Biochemist: The target is a YlxR domain-containing protein, possibly just one domain of it, and the binder is a 67-residue minibinder.

Target sequence: MIDCNPTIVRFCVACRQLINRCRLLRVTRDYEYGIVIEKGVGRSAYICSHHVCIIEAYHKKRLQRALHCQVADTTYAALEQRLQCNGCRR

Starting design: SEEEEKAIRSAIFQAFIAAKKKKSKEEGIEYLKELAENGPIAAAIKKGNPHIIELFMYVIKKFLEDQ

Co-folded model of the target and the binder:
């Protein structure tokens, strides 16, 4: 399990920038449980925890491309629900 | 009021999803225009919340883009 270490960065599939892992949400294609958020084992994609990146990823099917599978609208909705209330941040 | 703003942001994202599911792009944009005139998104826009206005305009922009 990756700790929220400030030196750990990953690419956001939406904005395609290196972002501190602590500011990202992880979406995993788990072989047993399907698409899961912040858990699971398997191919993973990362996306910024803010509304612009969620909208962009939904619009451009960024998670589908990154995970090589269909991603339900409910997964994108669950990501949006996990956003912190910091509307002025990124 | 942070809860109110979060609810409006979620409503805007749900509106984007719903608009993309309309039978046509024209129906989708009409749906978004209706939300800007009536309802909780419209109320937040009328109050002048700059973050809500910016987000809703961003959604309109993304909806009008090809793909």
């Amino acid at each position: 399990m990756i700790d929220c270490n400030p030196t750990i960065v990953r690419f956001c599939v939406a904005c395609r920038q290196l972002i501190n892992r602590c500011r990202l949400l992880r979406v995993t294609r788990d072989y047993e449980y399907g698409i899961v958020i912040e858990k699971g084992v398997g191919r993973s994609a990362y996306i910024c925890s803010h509304h612009v990146c969620i909208i962009e990823a939904y619009h451009k099917k960024r998670l589908q491309r990154a995970l090589h599978c269909q991603v339900a609208d409910t997964t994108y909705a669950a990501l949006e629900q996990r956003l912190q209330c910091n509307g002025c941040r990124r | 009021s942070e809860e109110e703003e979060k609810a409006i942001r979620s409503a805007i994202f749900q509106a984007f999803i719903a608009a993309k599911k309309k039978k046509s792009k024209e129906e989708g944009i009409e749906y978004l225009k209706e939300l800007a005139e009536n309802g909780p998104i419209a109320a937040a826009i009328k109050k002048g919340n700059p973050h809500i206005i910016e987000l809703f305009m961003y959604v309109i922009k993304k909806f009008l883009e090809d793909q």

How does the binder sit?

Structural biologist: Every structure and outcome here is computed, and none is measured. The binder presents helices 1 and 4 to a mostly helical surface. On helix 1, F13 nestles among target I54, I55, Y58, Y76, A77 and E80, while F16, I17 and K20 gather around target Y58. Polar contacts flank this patch. Binder K6 hydrogen-bonds to the backbone of target Q81 and L83, S10 to target E80 and Q81, and K20 to target H59, while K21 forms a salt bridge with target D73.

On helix 4, binder L55 meets target H51, binder Y58 covers target V52 and I55, and K62 lies along target I55 and pairs with E56.

Biochemist: What happens with K62→L on the binder's helix 4?

Structural biologist: The predicted effect is strongly negative. Leucine gives up the contact with target I55 and the salt bridge to E56, instead touching H59 and hydrogen-bonding to it through the backbone. Binder L55 now reaches target I55, and binder Y58 bonds to E56, without making up the difference. Lysine's particular shape and charge may together suit this site. The starting design remains the incumbent, the best so far.

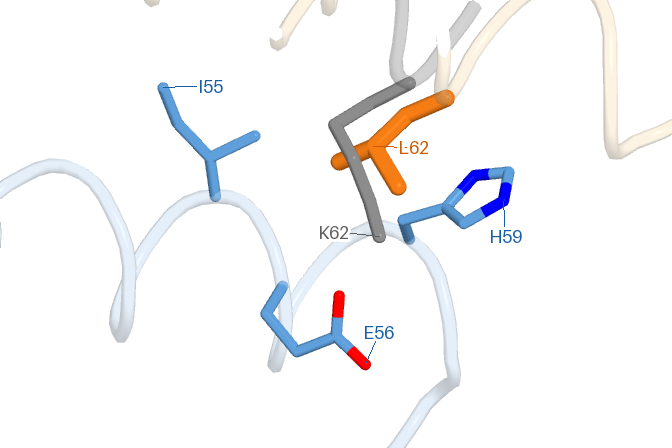
K62→L near target I55, E56 and H59, with the old side chain gray, the new one orange and target residues blue. These views use one predicted model apiece and draw its polar contacts as dashes; a bond that most other predictions lack is treated as absent in the text.

Biochemist: And K6→N, on helix 1?

Structural biologist: That design underperforms badly in silico and is dropped. Lysine bonds to the target backbone at Q81 and L83, whereas asparagine rests against Q84 and makes a backbone hydrogen bond there. Binder L55 gains target I55, but K62 loses it. The shorter, neutral side chain probably cannot reproduce lysine's reach to those backbone groups.

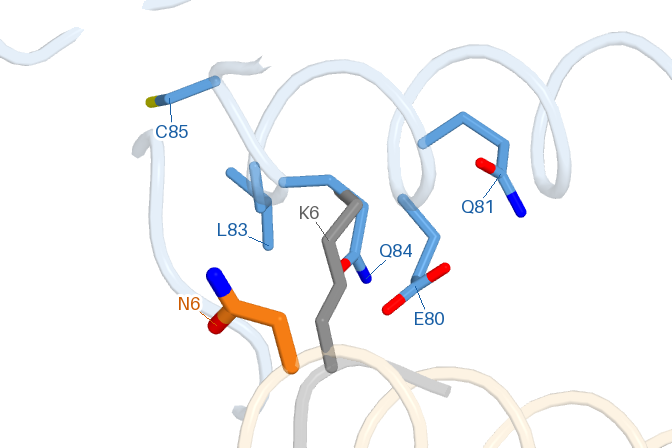
K6→N beside target E80, Q81, L83, Q84 and C85.

Biochemist: What about I17→F, also on helix 1?

Structural biologist: It is far inferior by the score, so isoleucine stays. I17 leans on target Y58, but with phenylalanine the binder cannot be placed reliably, leaving no new contacts to read. A rigid ring may be too bulky here.

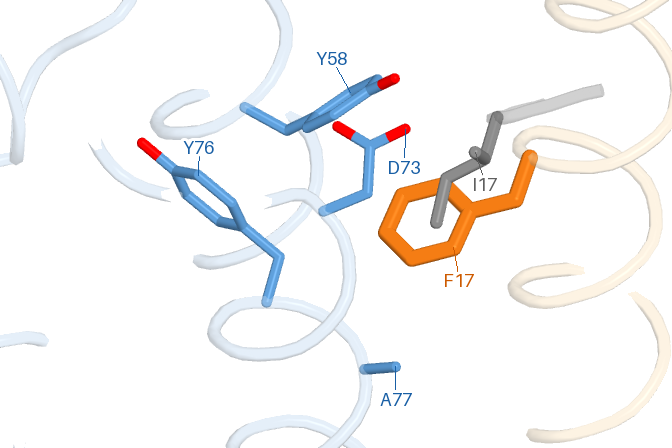
I17→F with target Y58, D73, Y76 and A77.

Biochemist: Suppose R9→K on helix 1 comes with L55→F on helix 4.

Structural biologist: The pair is expected to reduce affinity sharply, and neither is kept. In the incumbent, R9 only grazes target H51, E80 and Q84, and binder L55 rests on target H51. The new complex is too uncertain to interpret, and either substitution could be responsible.

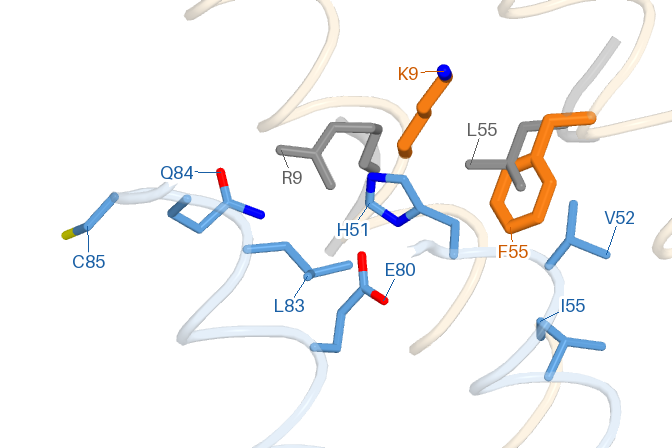
R9→K and L55→F among target H51, V52, I55, E80, L83, Q84 and C85.

Biochemist: How does Y58→H on the binder's helix 4 fare?

Structural biologist: The predicted effect is essentially neutral, and the incumbent stands. Tyrosine covers target V52 and I55, while histidine retains only I55. A smaller ring seems adequate here.

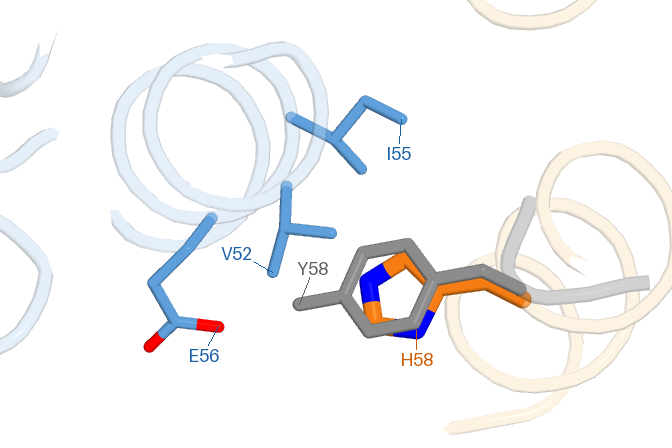
Binder Y58→H beside target V52, I55 and E56.

Biochemist: What does I17→M do?

Structural biologist: It outperforms the incumbent in silico and takes its place. Methionine preserves isoleucine's contact with target Y58 and extends to D73. Its flexible, unbranched chain plausibly gains that reach without the bulk of phenylalanine.

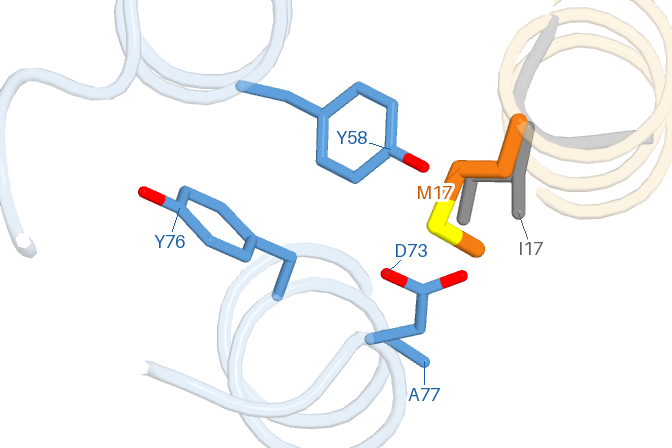
I17→M with target Y58, D73, Y76 and A77.

Biochemist: With M17 carried forward, how does K62→L behave?

Structural biologist: The design is far inferior by the score and is set aside. In this incumbent, K62 touches target I55 and H59, pairs with E56 and has a backbone hydrogen bond to H59. Leucine merely rests against H59. As before, binder L55 picks up target I55 and binder Y58 bonds to E56, but K6 also loses its bond to the target's Q81 backbone. Leucine is disfavored in both backgrounds.

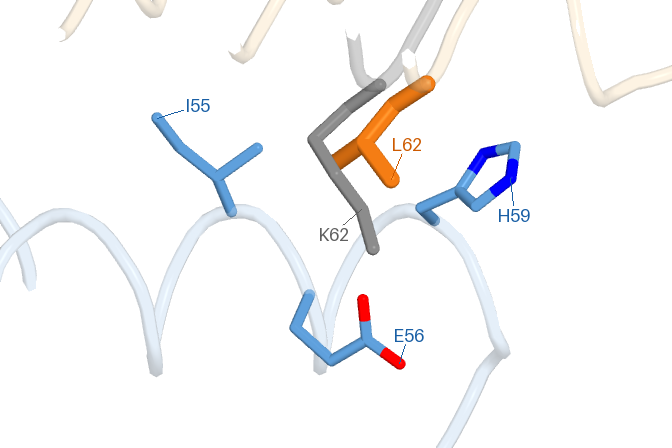
K62→L in the M17 design, near target I55, E56 and H59.

Biochemist: And R9→Y with K21→F, both on helix 1?

Structural biologist: The predicted effect is heavily negative, so both are discarded. In the incumbent, R9 lies against target H51 and hydrogen-bonds to it and to N86, while K21 pairs with target D73. The new design has no dependable binding arrangement. Replacing positive charges with aromatic rings may suit these polar partners poorly, but the substitutions cannot be judged separately.

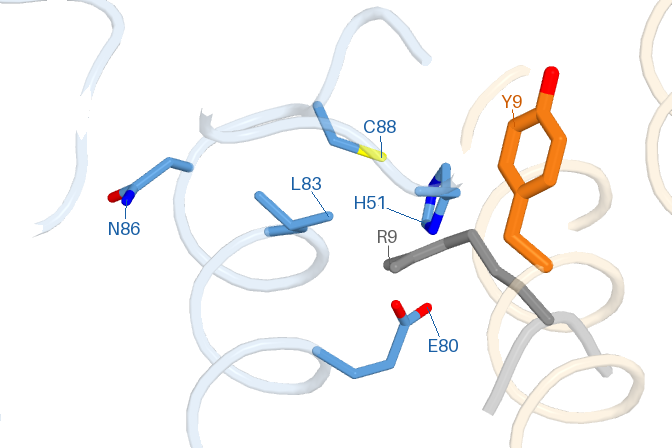
R9→Y with target H51, E80, L83, N86 and C88.

Biochemist: What about a polar side chain, K62→N?

Structural biologist: It is expected to reduce affinity greatly, and lysine stays. Asparagine keeps the contact and backbone hydrogen bond with target H59 but loses I55 and the E56 salt bridge. Polarity alone apparently cannot stand in for lysine.

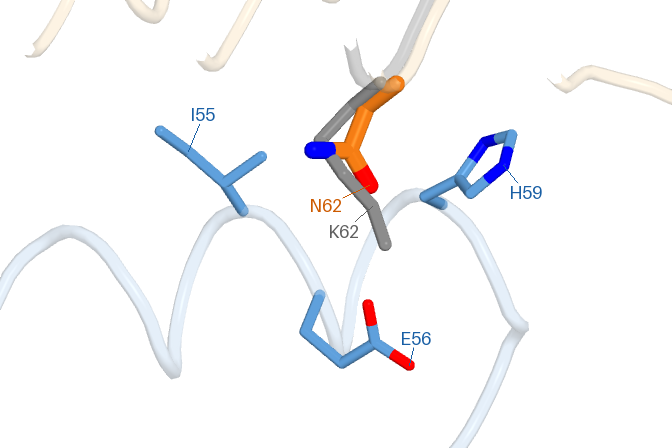
K62→N near target I55, E56 and H59.

Biochemist: And K62→H?

Structural biologist: This design underperforms by a wide margin in silico, leaving the incumbent in place. Histidine still touches target I55 and H59, but the E56 salt bridge becomes a hydrogen bond, and the backbone bond to H59 disappears. Reaching the same neighbors seems insufficient without lysine's geometry and charge.

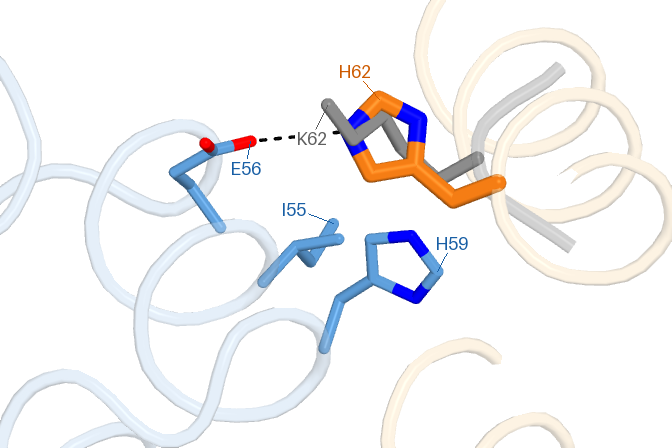
K62→H near target I55, E56 and H59.

Biochemist: How about S10→D on helix 1 together with K62→R?

Structural biologist: Together they are much inferior by the score, and neither is carried forward. Serine's hydrogen bonds to target E80 and Q81 give way to an aspartate close to E80, where like charges should repel. Arginine keeps the E56 salt bridge and touches H59, but loses I55 and the backbone bond. Binder E2 gains target C85, and binder Y58 bonds to E56. The repulsion is a plausible cost, though this design does not isolate it.

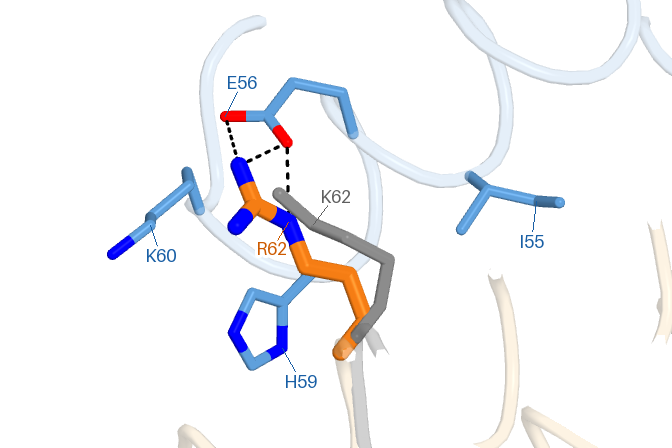
K62→R with target I55, E56, H59 and K60.

Biochemist: What does R9→I do by itself?

Structural biologist: The predicted effect is strongly negative, so arginine remains. Isoleucine still meets target H51, but its side chain cannot make arginine's hydrogen bonds to H51 and N86. Nearby, binder S10 loses its bonds to target E80, and K6 trades the backbone of Q81 for that of Q84. I infer that R9 helps hold this polar network together.

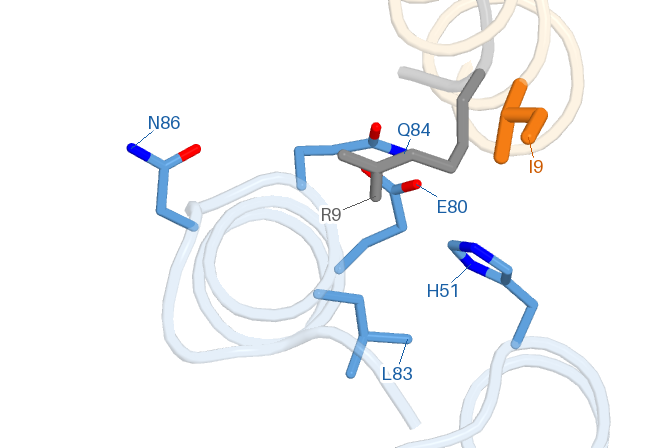
R9→I among target H51, E80, L83, Q84 and N86.

Biochemist: And M17→I combined with H51→S on the binder's helix 4?

Structural biologist: That design underperforms in silico, and the incumbent holds. Isoleucine keeps target Y58 but gives up D73. Binder H51 only brushes target G87, and serine has no lasting contact. The decline agrees with the earlier preference for methionine, although serine's share is unknown.

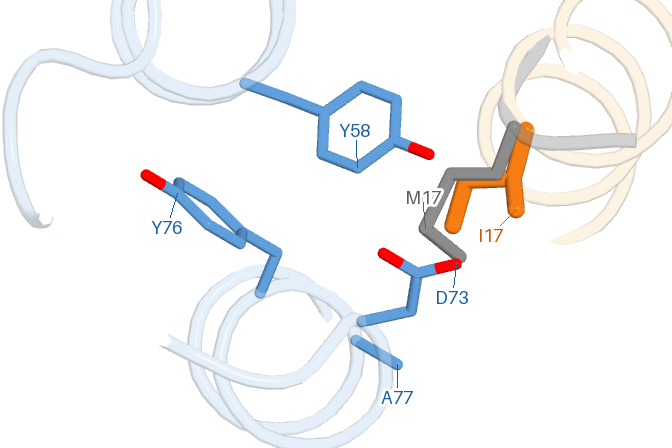
M17→I with target Y58, D73, Y76 and A77.

Biochemist: What about F56→H with Y58→H, both on the binder's helix 4?

Structural biologist: The pair is expected to enhance affinity, and this design becomes the incumbent. Binder H58 covers target V52 and I55, as tyrosine does, while neither residue at binder position 56 consistently touches the target. These contacts do not explain the gain. Y58→H alone is neutral in the starting background, but F56→H is not tested alone, so the credit belongs to the pair.

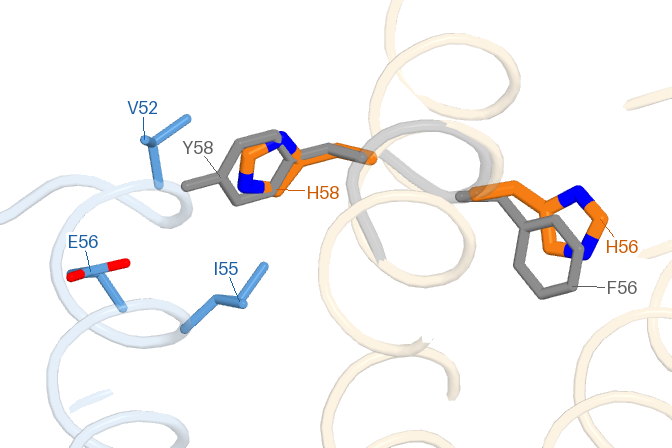
Binder Y58→H and F56→H, with target V52, I55 and E56.

Biochemist: On that design, what does K62→R do alone?

Structural biologist: It is far inferior by the score, so K62 stays. Like lysine, arginine touches target I55 and H59 and forms the E56 salt bridge, so the contacts leave the loss unexplained. Positive charge is apparently not enough, and the broader guanidinium tip may fit less well. It also cautions against blaming aspartate alone for the earlier result with S10→D.

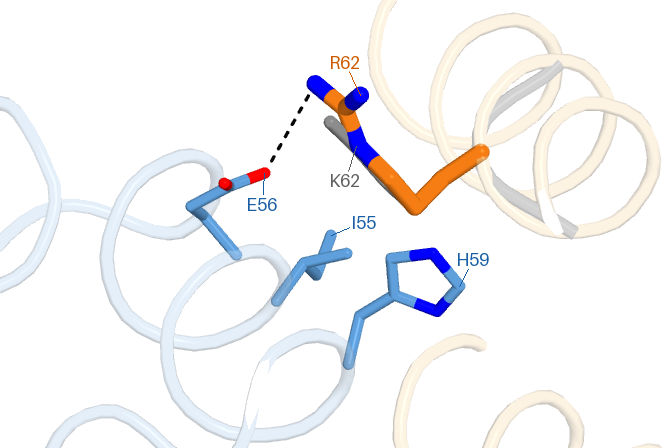
K62→R near target I55, E56 and H59.

Biochemist: And E54→K with K62→S, both on helix 4?

Structural biologist: The design underperforms severely in silico and is not kept. Binder position 54 stays out of regular contact with either side chain. Serine only skims target I55 and H59 and loses the E56 salt bridge, though binder R9 gains one with target E80. The result fits the other replacements of K62, but E54→K may contribute.

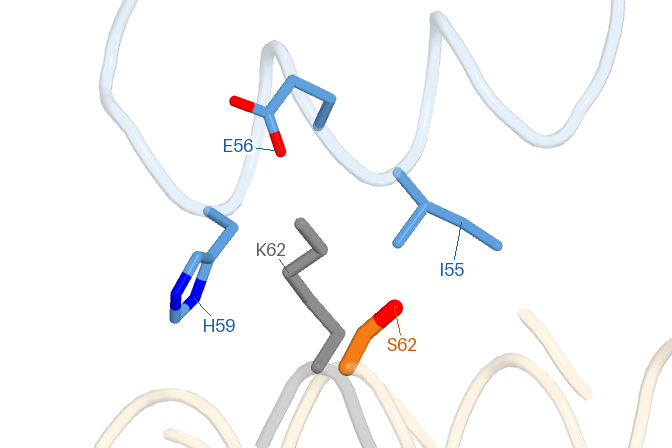
K62→S near target I55, E56 and H59.

Biochemist: Which design comes out best overall?

Structural biologist: The one carrying I17→M, F56→H and Y58→H. It is far superior to the start by the score, and its interface is predicted with confidence.

Final design: SEEEEKAIRSAIFQAFMAAKKKKSKEEGIEYLKELAENGPIAAAIKKGNPHIIELHMHVIKKFLEDQ

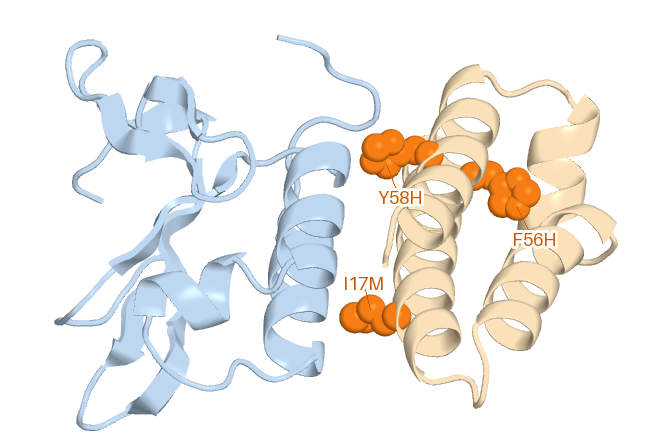
The whole final complex, with the target pale blue, the binder pale orange and the side chains that differ from the start as orange spheres.

Biochemist: So what does this target want from a binder?

Structural biologist: The best model centers on hydrophobic contact around target I55 and Y58. Binder F13 and F16 supply aromatic rings, V59 touches target I55, and K20 lies along target Y58 and bonds to H59, though none of these is varied. At binder position 17, the predictions favor flexible methionine, spanning target Y58 and D73. Binder position 58 accepts tyrosine or histidine over target V52 and I55, with histidines at both 56 and 58 preferred.

Around that core, the predictions favor keeping the polar side chains: K6 for the target's Q81 backbone, R9 beside target H51, and above all K62, across target I55 and H59 and paired with E56. Binder S10, bonding to target E80 and Q81, and K21, paired with D73, also look worth keeping, though they change only in combinations.

The predictions disfavor asparagine at binder position 6, isoleucine at 9, phenylalanine at 17 and every tested replacement for K62, even arginine. More tentatively, they argue against placing a negative charge beside target E80.